The site on this glycosyltransferase family 1 protein from Mesorhizobium sp. posed a problem of mixed chemistry. Nonpolar side chains from helices and strands lay beside exposed backbone groups, charged residues and a loop bearing a tryptophan. A binder had to cover the greasy surface while leaving the polar groups either paired or open to water.

Target sequence: MRILMVTDAWRPQVNGVVHTLERLTETLKSFDVAVDFLTPNIFRTLPLPTYPDIRLALTTPGHVARLIDAGKADHIHIVTEGPLGIMARRYCRNAGRPFTTSYHTRFPEYLSARLPVPESWAYRWLRDFHNSGQGTLVATQSLADDLSARGFTKLRPWTRGVDTDHFRPDKKKDLGFPGPVFLCVGRVANDLREASLAALNVDRAEARERAMRYSWKACAEMFLDTVEEALGTTRKLAA

Starting nanobody (VHH): EVQLVESGGGVVQPGGSLRLSCVASRISFVFLKMAWYRQTPGNQRDWLATIDYEGDTNYADSVKGRFTVSRDNAKNTVYLQMNSLRPEDTALYYCRDENSGYWGQGTLVTVSS

The two are predicted to dock like this:
Amino acid sequence: MRILMVTDAWRPQVNGVVHTLERLTETLKSFDVAVDFLTPNIFRTLPLPTYPDIRLALTTPGHVARLIDAGKADHIHIVTEGPLGIMARRYCRNAGRPFTTSYHTRFPEYLSARLPVPESWAYRWLRDFHNSGQGTLVATQSLADDLSARGFTKLRPWTRGVDTDHFRPDKKKDLGFPGPVFLCVGRVANDLREASLAALNVDRAEARERAMRYSWKACAEMFLDTVEEALGTTRKLAA
Amino acid sequence: EVQLVESGGGVVQPGGSLRLSCVASRISFVFLKMAWYRQTPGNQRDWLATIDYEGDTNYADSVKGRFTVSRDNAKNTVYLQMNSLRPEDTALYYCRDENSGYWGQGTLVTVSS
Repeated sequence: MRILMVTDAWRPQVNGVVHTLERLTETLKSFDVAVDFLTPNIFRTLPLPTYPDIRLALTTPGHVARLIDAGKADHIHIVTEGPLGIMARRYCRNAGRPFTTSYHTRFPEYLSARLPVPESWAYRWLRDFHNSGQGTLVATQSLADDLSARGFTKLRPWTRGVDTDHFRPDKKKDLGFPGPVFLCVGRVANDLREASLAALNVDRAEARERAMRYSWKACAEMFLDTVEEALGTTRKLAA
Repeated sequence: EVQLVESGGGVVQPGGSLRLSCVASRISFVFLKMAWYRQTPGNQRDWLATIDYEGDTNYADSVKGRFTVSRDNAKNTVYLQMNSLRPEDTALYYCRDENSGYWGQGTLVTVSS
């Protein structure tokens, strides 16, 4: 299977989205899944005025459509709602192709802080964007519940953790190594615990590495389940 | 993920020509934006040329008019044609996929009389 990831956030940016995509892609190899990326790096770009590390691709819907067609992907996953994400969605709707999306926090609040755009207008637009797809991966159950209350449908939380108490600061110390939820969101900060464990027990280092591999495997399985539901197929694990 | 293999380096006389190749694998070639760089000992890698999937090119001023980048999508290969070579063109030459950020291993070009 070949999946096209469409993302407005990519290298050399250092953020949780990019890290998640990198780890997910590496892990998907073990499921016999190849991943291609449609990113701003392919095009000429302009820096975003207030966030110069974010680049806006200079391209057209027709150009993006030709690239997606030429790529011959089995599935399209739209990671972000920026210009490339918008053009990829337009392609999918015009071509009658199912697609999946990811939802990231703070976009309506970000717009409202910078422009005279009410959060309710931003949420309405995002709802229509994501609801036109066949499933939306969401970082946490609590965010999924909030979006569901706002009329978002087909939400799939990535959390496979024990429960929502997993994200409470007072409970974080009890977990040892992080579960799939910590690794899926790509910003799991185990800095205090990592410093303690890096006090050089080799057996502990091996246990940590094994737990991280299993966590990314669970993340990849949840992602592929969403893709197979979108395609109307039932996934079998790669041999 | 992306695998890049350069070839075509060697020894050539000043004023001579050489063609480098970079073969890409493990990627849909349509999403490839290739660049050529070179590095002399003790220096950073210098950008030389870029070619996107549609064949649009851009060149550094130092090589414009002497070097030509091209691509063959059927062979998953990008070329650097180097003409009118000078001793200062002696370097280790790399290809890079600007989309993924991966580098090839490099190929040595020596221009000497």

All structures and binding effects described here were computed rather than measured, and they may be mistaken. Residues are numbered sequentially along each chain, not by an antibody scheme.

In the starting model, the nanobody's CDR1 lay against the target's strands and a neighbouring helix, CDR2 reached the target's H63, R66 and L67, and CDR3 met W10, R11 and the stretch from F37 to I42. Each step was compared with the working design, the best one found up to that point.

## Step 1: position 31

F31→S, in CDR1, lowered predicted affinity sharply. The phenylalanine had rested among the target's L4, D36, L38, I42, L67 and G71, spanning strands and helices. With serine there, the nanobody could not be placed reliably. A small polar side chain probably left this largely nonpolar hollow unfilled, and F31 was retained.

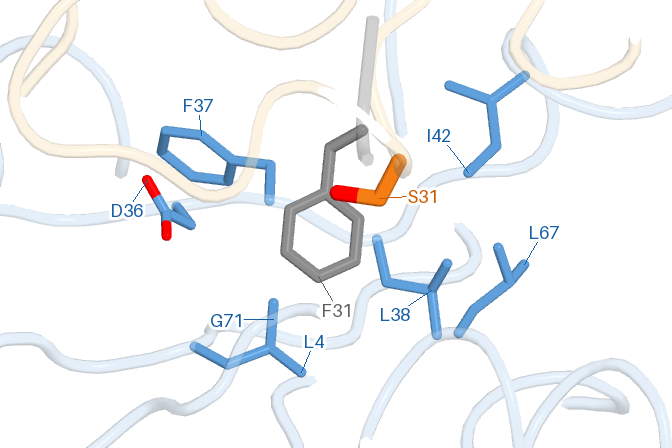
F31→S near the target's L4, L38, I42 and L67, with the old side chain in gray, the new one in orange and target residues in blue. Only one of the repeated predictions is pictured each time, with dashes for its possible hydrogen bonds; the text counts only contacts that most of the models share.

## Step 2: position 33

With K33→E, also in CDR1, the nanobody was expected to be a much weaker binder. The lysine had lain against the target's I42, and the variant gave no trustworthy model of the complex. Lysine can offer a long hydrocarbon stem to such a neighbour, whereas the shorter glutamate may have brought its charge too close. The lysine stayed for the time being.

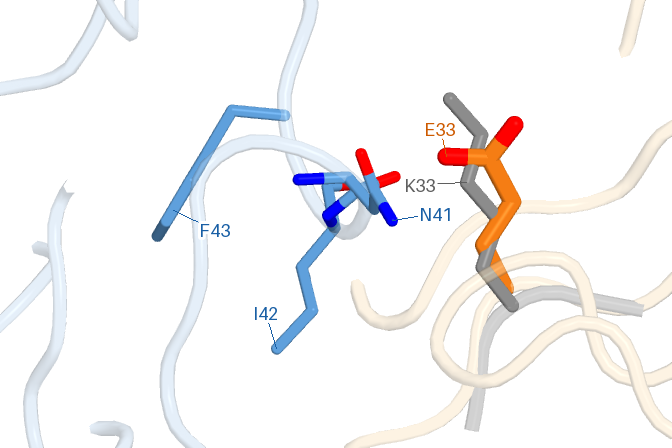
K33→E beside the target's N41, I42 and F43, with the variant laid onto the earlier design's pose.

## Step 3: position 33

Predicted affinity increased with K33→P. Proline kept the contact with the target's I42. Elsewhere, the binder's S100 gained a hydrogen bond to the target's W10, and the binder's E1 no longer sat near the like charge of the target's E26.

Taken with the glutamate result, this suggested that I42 suited an uncharged hydrocarbon neighbour, although proline may also have helped by stiffening the backbone. P33 entered the working design.

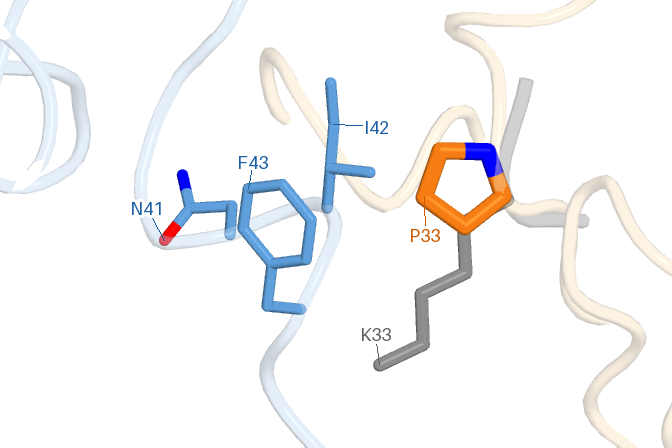
K33→P beside the target's N41, I42 and F43.

## Step 4: position 54

E54→A, in CDR2, greatly reduced predicted binding. In the working design the glutamate only grazed the target's H63, and alanine made no lasting contact. The nanobody shifted, losing the hydrogen bonds from its S28 to the target's D36 and from its S100 to W10.

So light a contact hardly explained the loss. However, E54 had formed a salt bridge with the target's R66 in the starting model, so its charge may have helped orient the nanobody along that helix. E54 was kept.

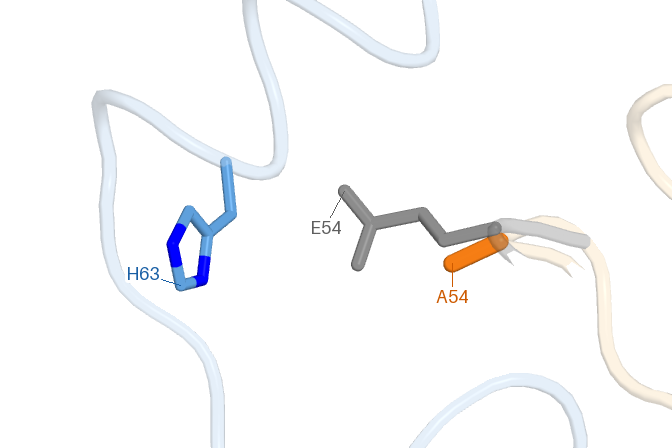
E54→A near the target's H63.

## Step 5: position 30

Predicted affinity was far lower after V30→P in CDR1. The valine had leaned against the target's helical A70, and no dependable pose emerged with proline. Proline restricts the backbone and lacks an amide hydrogen, so it may have distorted the loop immediately before F31. The residue that had suited position 33 did not suit this one, and V30 remained.

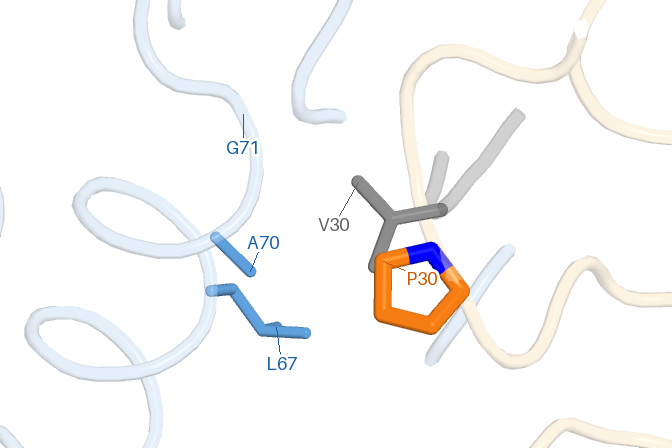
V30→P facing the target's L67, A70 and G71.

## Step 6: position 58

N58→Y, in CDR2, gave what was expected to be a weaker binder. The asparagine had made no persistent contact with the target, and the tyrosine merely brushed R44 in a target loop. The larger ring thus found little to engage, though the contacts did not show why the prediction fell. The substitution was dropped.

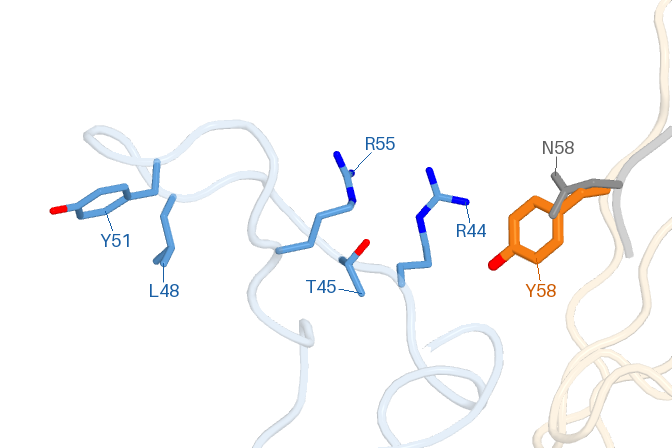
N58→Y with the target's R44, T45, L48, Y51 and R55.

## Step 7: position 102

Y102→L, in CDR3, caused a large decrease in predicted affinity. The tyrosine had hydrogen-bonded to the target's R11, whereas leucine made no stable contact. The bond from the binder's S100 to the target's W10 disappeared too. A purely nonpolar side chain may have been a poor neighbour for this arginine-bearing loop, and Y102 stayed.

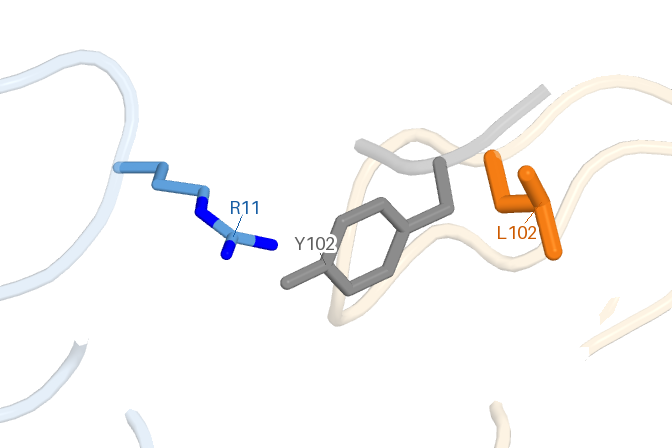
Y102→L near the target's R11.

## Step 8: position 100

Predicted binding was improved by S100→Y in CDR3. Serine had hydrogen-bonded to the target's W10 and, through its backbone, to R11. Tyrosine preserved the R11 bond, set its ring against the target's W10 and F37, and formed a hydrogen bond to the backbone of F37. It probably suited this spot because it combined an aromatic surface with a polar tip.

The binder's N99 also gained a hydrogen bond to W10, while its V30 and Y53 gained contact with the target's G71 and A70, respectively. The side-chain bond from the binder's S28 to the target's D36 was lost, evidently a tolerable trade. Y100 joined P33 in the working design.

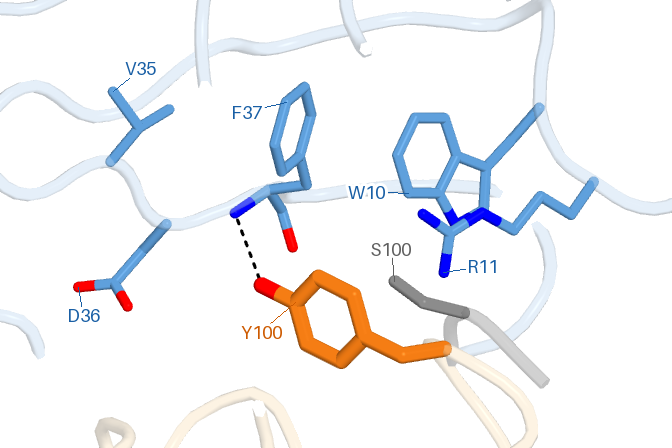
S100→Y among the target's W10, R11, V35, D36 and F37.

## Step 9: position 31

F31→Y left predicted binding essentially unchanged. Tyrosine touched the same target residues as phenylalanine and added a hydrogen bond to the backbone of L67. That bond may only have repaid the cost of taking a hydroxyl out of water. Alongside the serine result, this pointed to the aromatic ring as the useful feature. The working design kept F31.

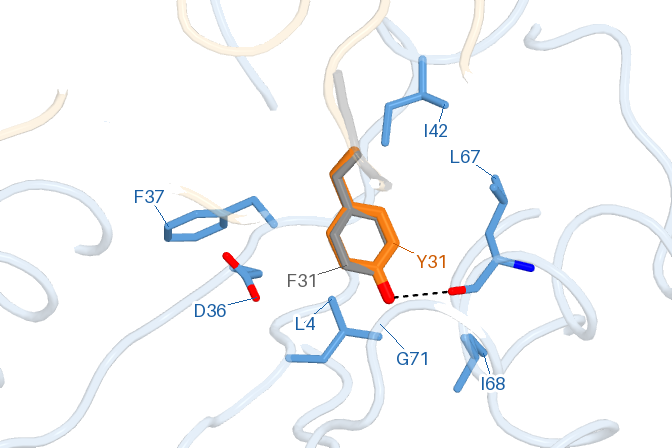
F31→Y among the target's L4, D36, I42, L67 and G71.

## Step 10: position 56

Predicted affinity was about the same with D56→S in CDR2. Neither side chain held a contact with the target. Unlike the nearby E54, this acidic residue appeared to contribute little through its charge. The substitution was not carried forward.

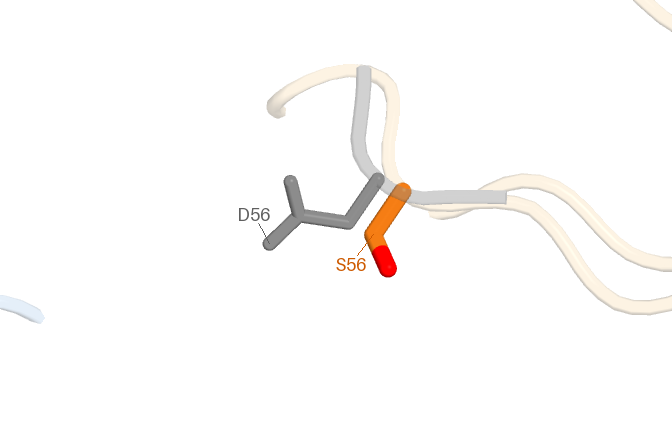
D56→S, with no target residue close enough to be drawn.

## Step 11: position 99

The nanobody carrying N99→S, in CDR3, was expected to be a far weaker binder. The asparagine's backbone had hydrogen-bonded to the target's W10 and N41, and its side chain to W10, T39 and the backbone of F37. It had also lain against I42. The serine variant could not be positioned with any certainty.

An asparagine amide can donate and accept hydrogen bonds at once. Serine, though also polar, probably lacked the reach and geometry to link these partners. N99 was retained.

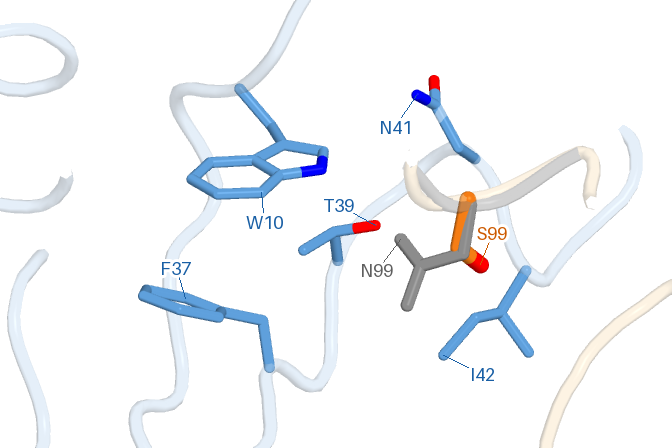
N99→S among the target's W10, F37, T39, N41 and I42, with the variant laid onto the earlier design's pose.

## Step 12: position 30

V30→P, now made in the design containing Y100, again reduced predicted binding greatly. By this point the valine contacted the target's L67 and G71 as well as A70, and proline once more left the complex without a credible pose. The repeat suggested a local problem of backbone shape or fit that the changed CDR3 could not offset. V30 stayed.

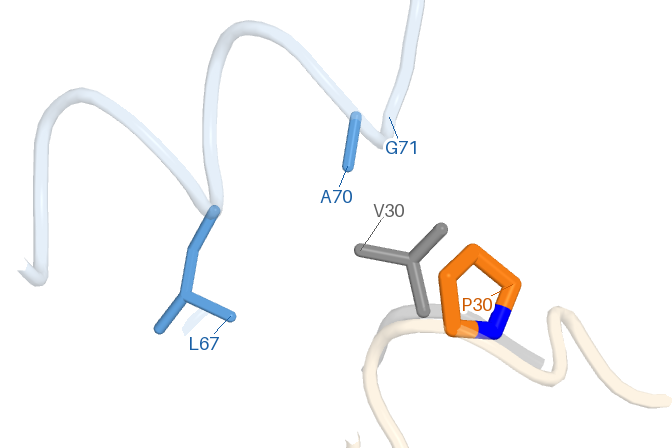
V30→P in the later design, beside the target's L67, A70 and G71.

## Step 13: position 27

Predicted affinity was higher with I27→A in CDR1. Both isoleucine and alanine made only glancing contact with the target's D36, and no new interaction accounted for the gain. The smaller side chain may have let the loop settle more easily, but that remained conjecture. A27 was added to the working design.

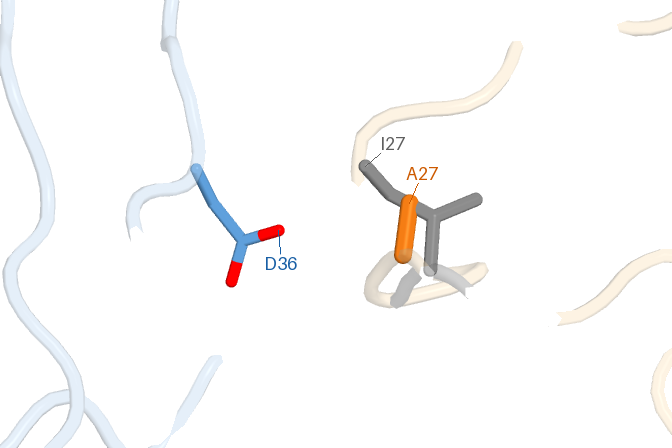
I27→A near the target's D36.

## Step 14: position 28

S28→Y, in CDR1, brought a steep decrease in predicted affinity. The serine's backbone had hydrogen-bonded to D36 on a target strand, and the tyrosine variant yielded no convincing pose. A backbone bond requires close approach, which the bulky ring may have obstructed. The same exchange that had helped at position 100 was rejected here.

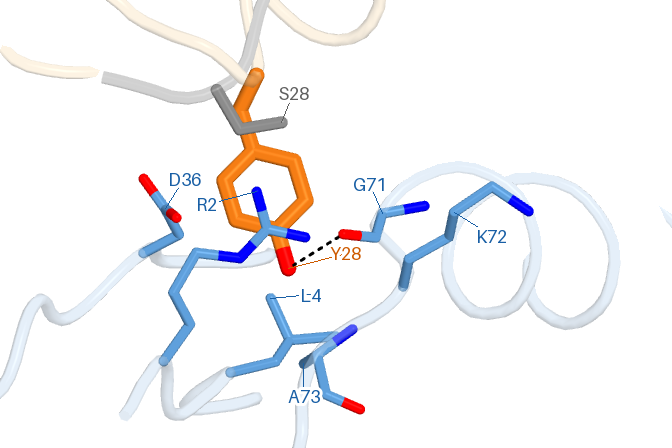
S28→Y with the target's R2, L4, D36 and G71.

## Step 15: position 102

With Y102→N, predicted binding was roughly unchanged. The tyrosine now only skimmed the target's R11, and asparagine made no sustained contact.

This contrasted with the large loss predicted for leucine. A polar residue may be better tolerated here, or the position may have mattered less once Y100 was present. Because the variants were made in different working designs, these explanations could not be separated. Y102 was kept.

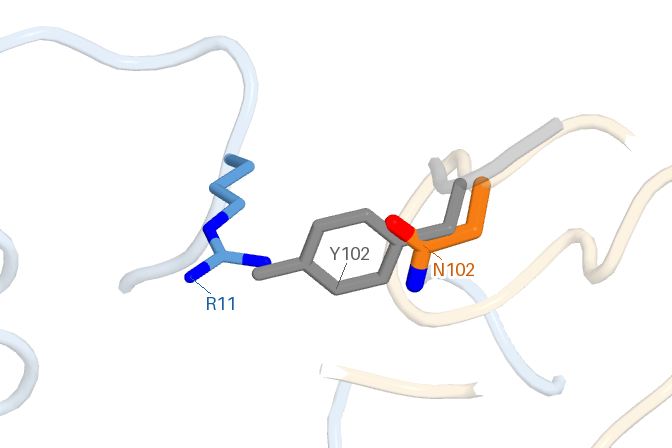
Y102→N near the target's R11.

## The resulting design

The best design carried I27→A/K33→P/S100→Y. It was expected to be a much stronger binder than the starting nanobody, and its interface was modelled with confidence.

Final sequence: EVQLVESGGGVVQPGGSLRLSCVASRASFVFLPMAWYRQTPGNQRDWLATIDYEGDTNYADSVKGRFTVSRDNAKNTVYLQMNSLRPEDTALYYCRDENYGYWGQGTLVTVSS

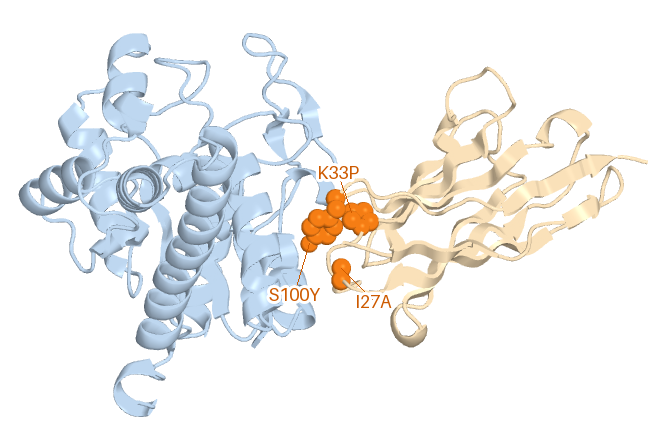
The final complex, with the target in pale blue, the binder in pale orange and the side chains that differ from the start as orange spheres.

## What this target wants from a binder

On the nonpolar side of the site, the predictions favored an aromatic ring at binder position 31, either phenylalanine or tyrosine, among the target's L4, L38, I42 and L67. They favored valine at 30 against the helix bearing L67, A70 and G71, and proline at 33 against I42. The binder's Y53 also covered L67 and A70, but was never varied.

On the polar side, they favored asparagine at 99 to link the target's W10, T39 and F37 backbone, with tyrosine at 100 against W10 and F37. They also favored glutamate at 54, which paired with the target's R66 in the final model, and a small residue at 28, where the binder's backbone met D36. Alanine was preferred to isoleucine at 27, for reasons the contacts left open.

The predictions argued against serine at 31 or 99, glutamate at 33, alanine at 54, proline at 30, tyrosine at 28 or 58 and, at least before Y100 was present, leucine at 102. Serine at 56 and asparagine at 102 made little predicted difference. Added bulk was favored where it met a matching surface, as Y100 did, and the core of the modelled interface remained F31, N99 and Y100.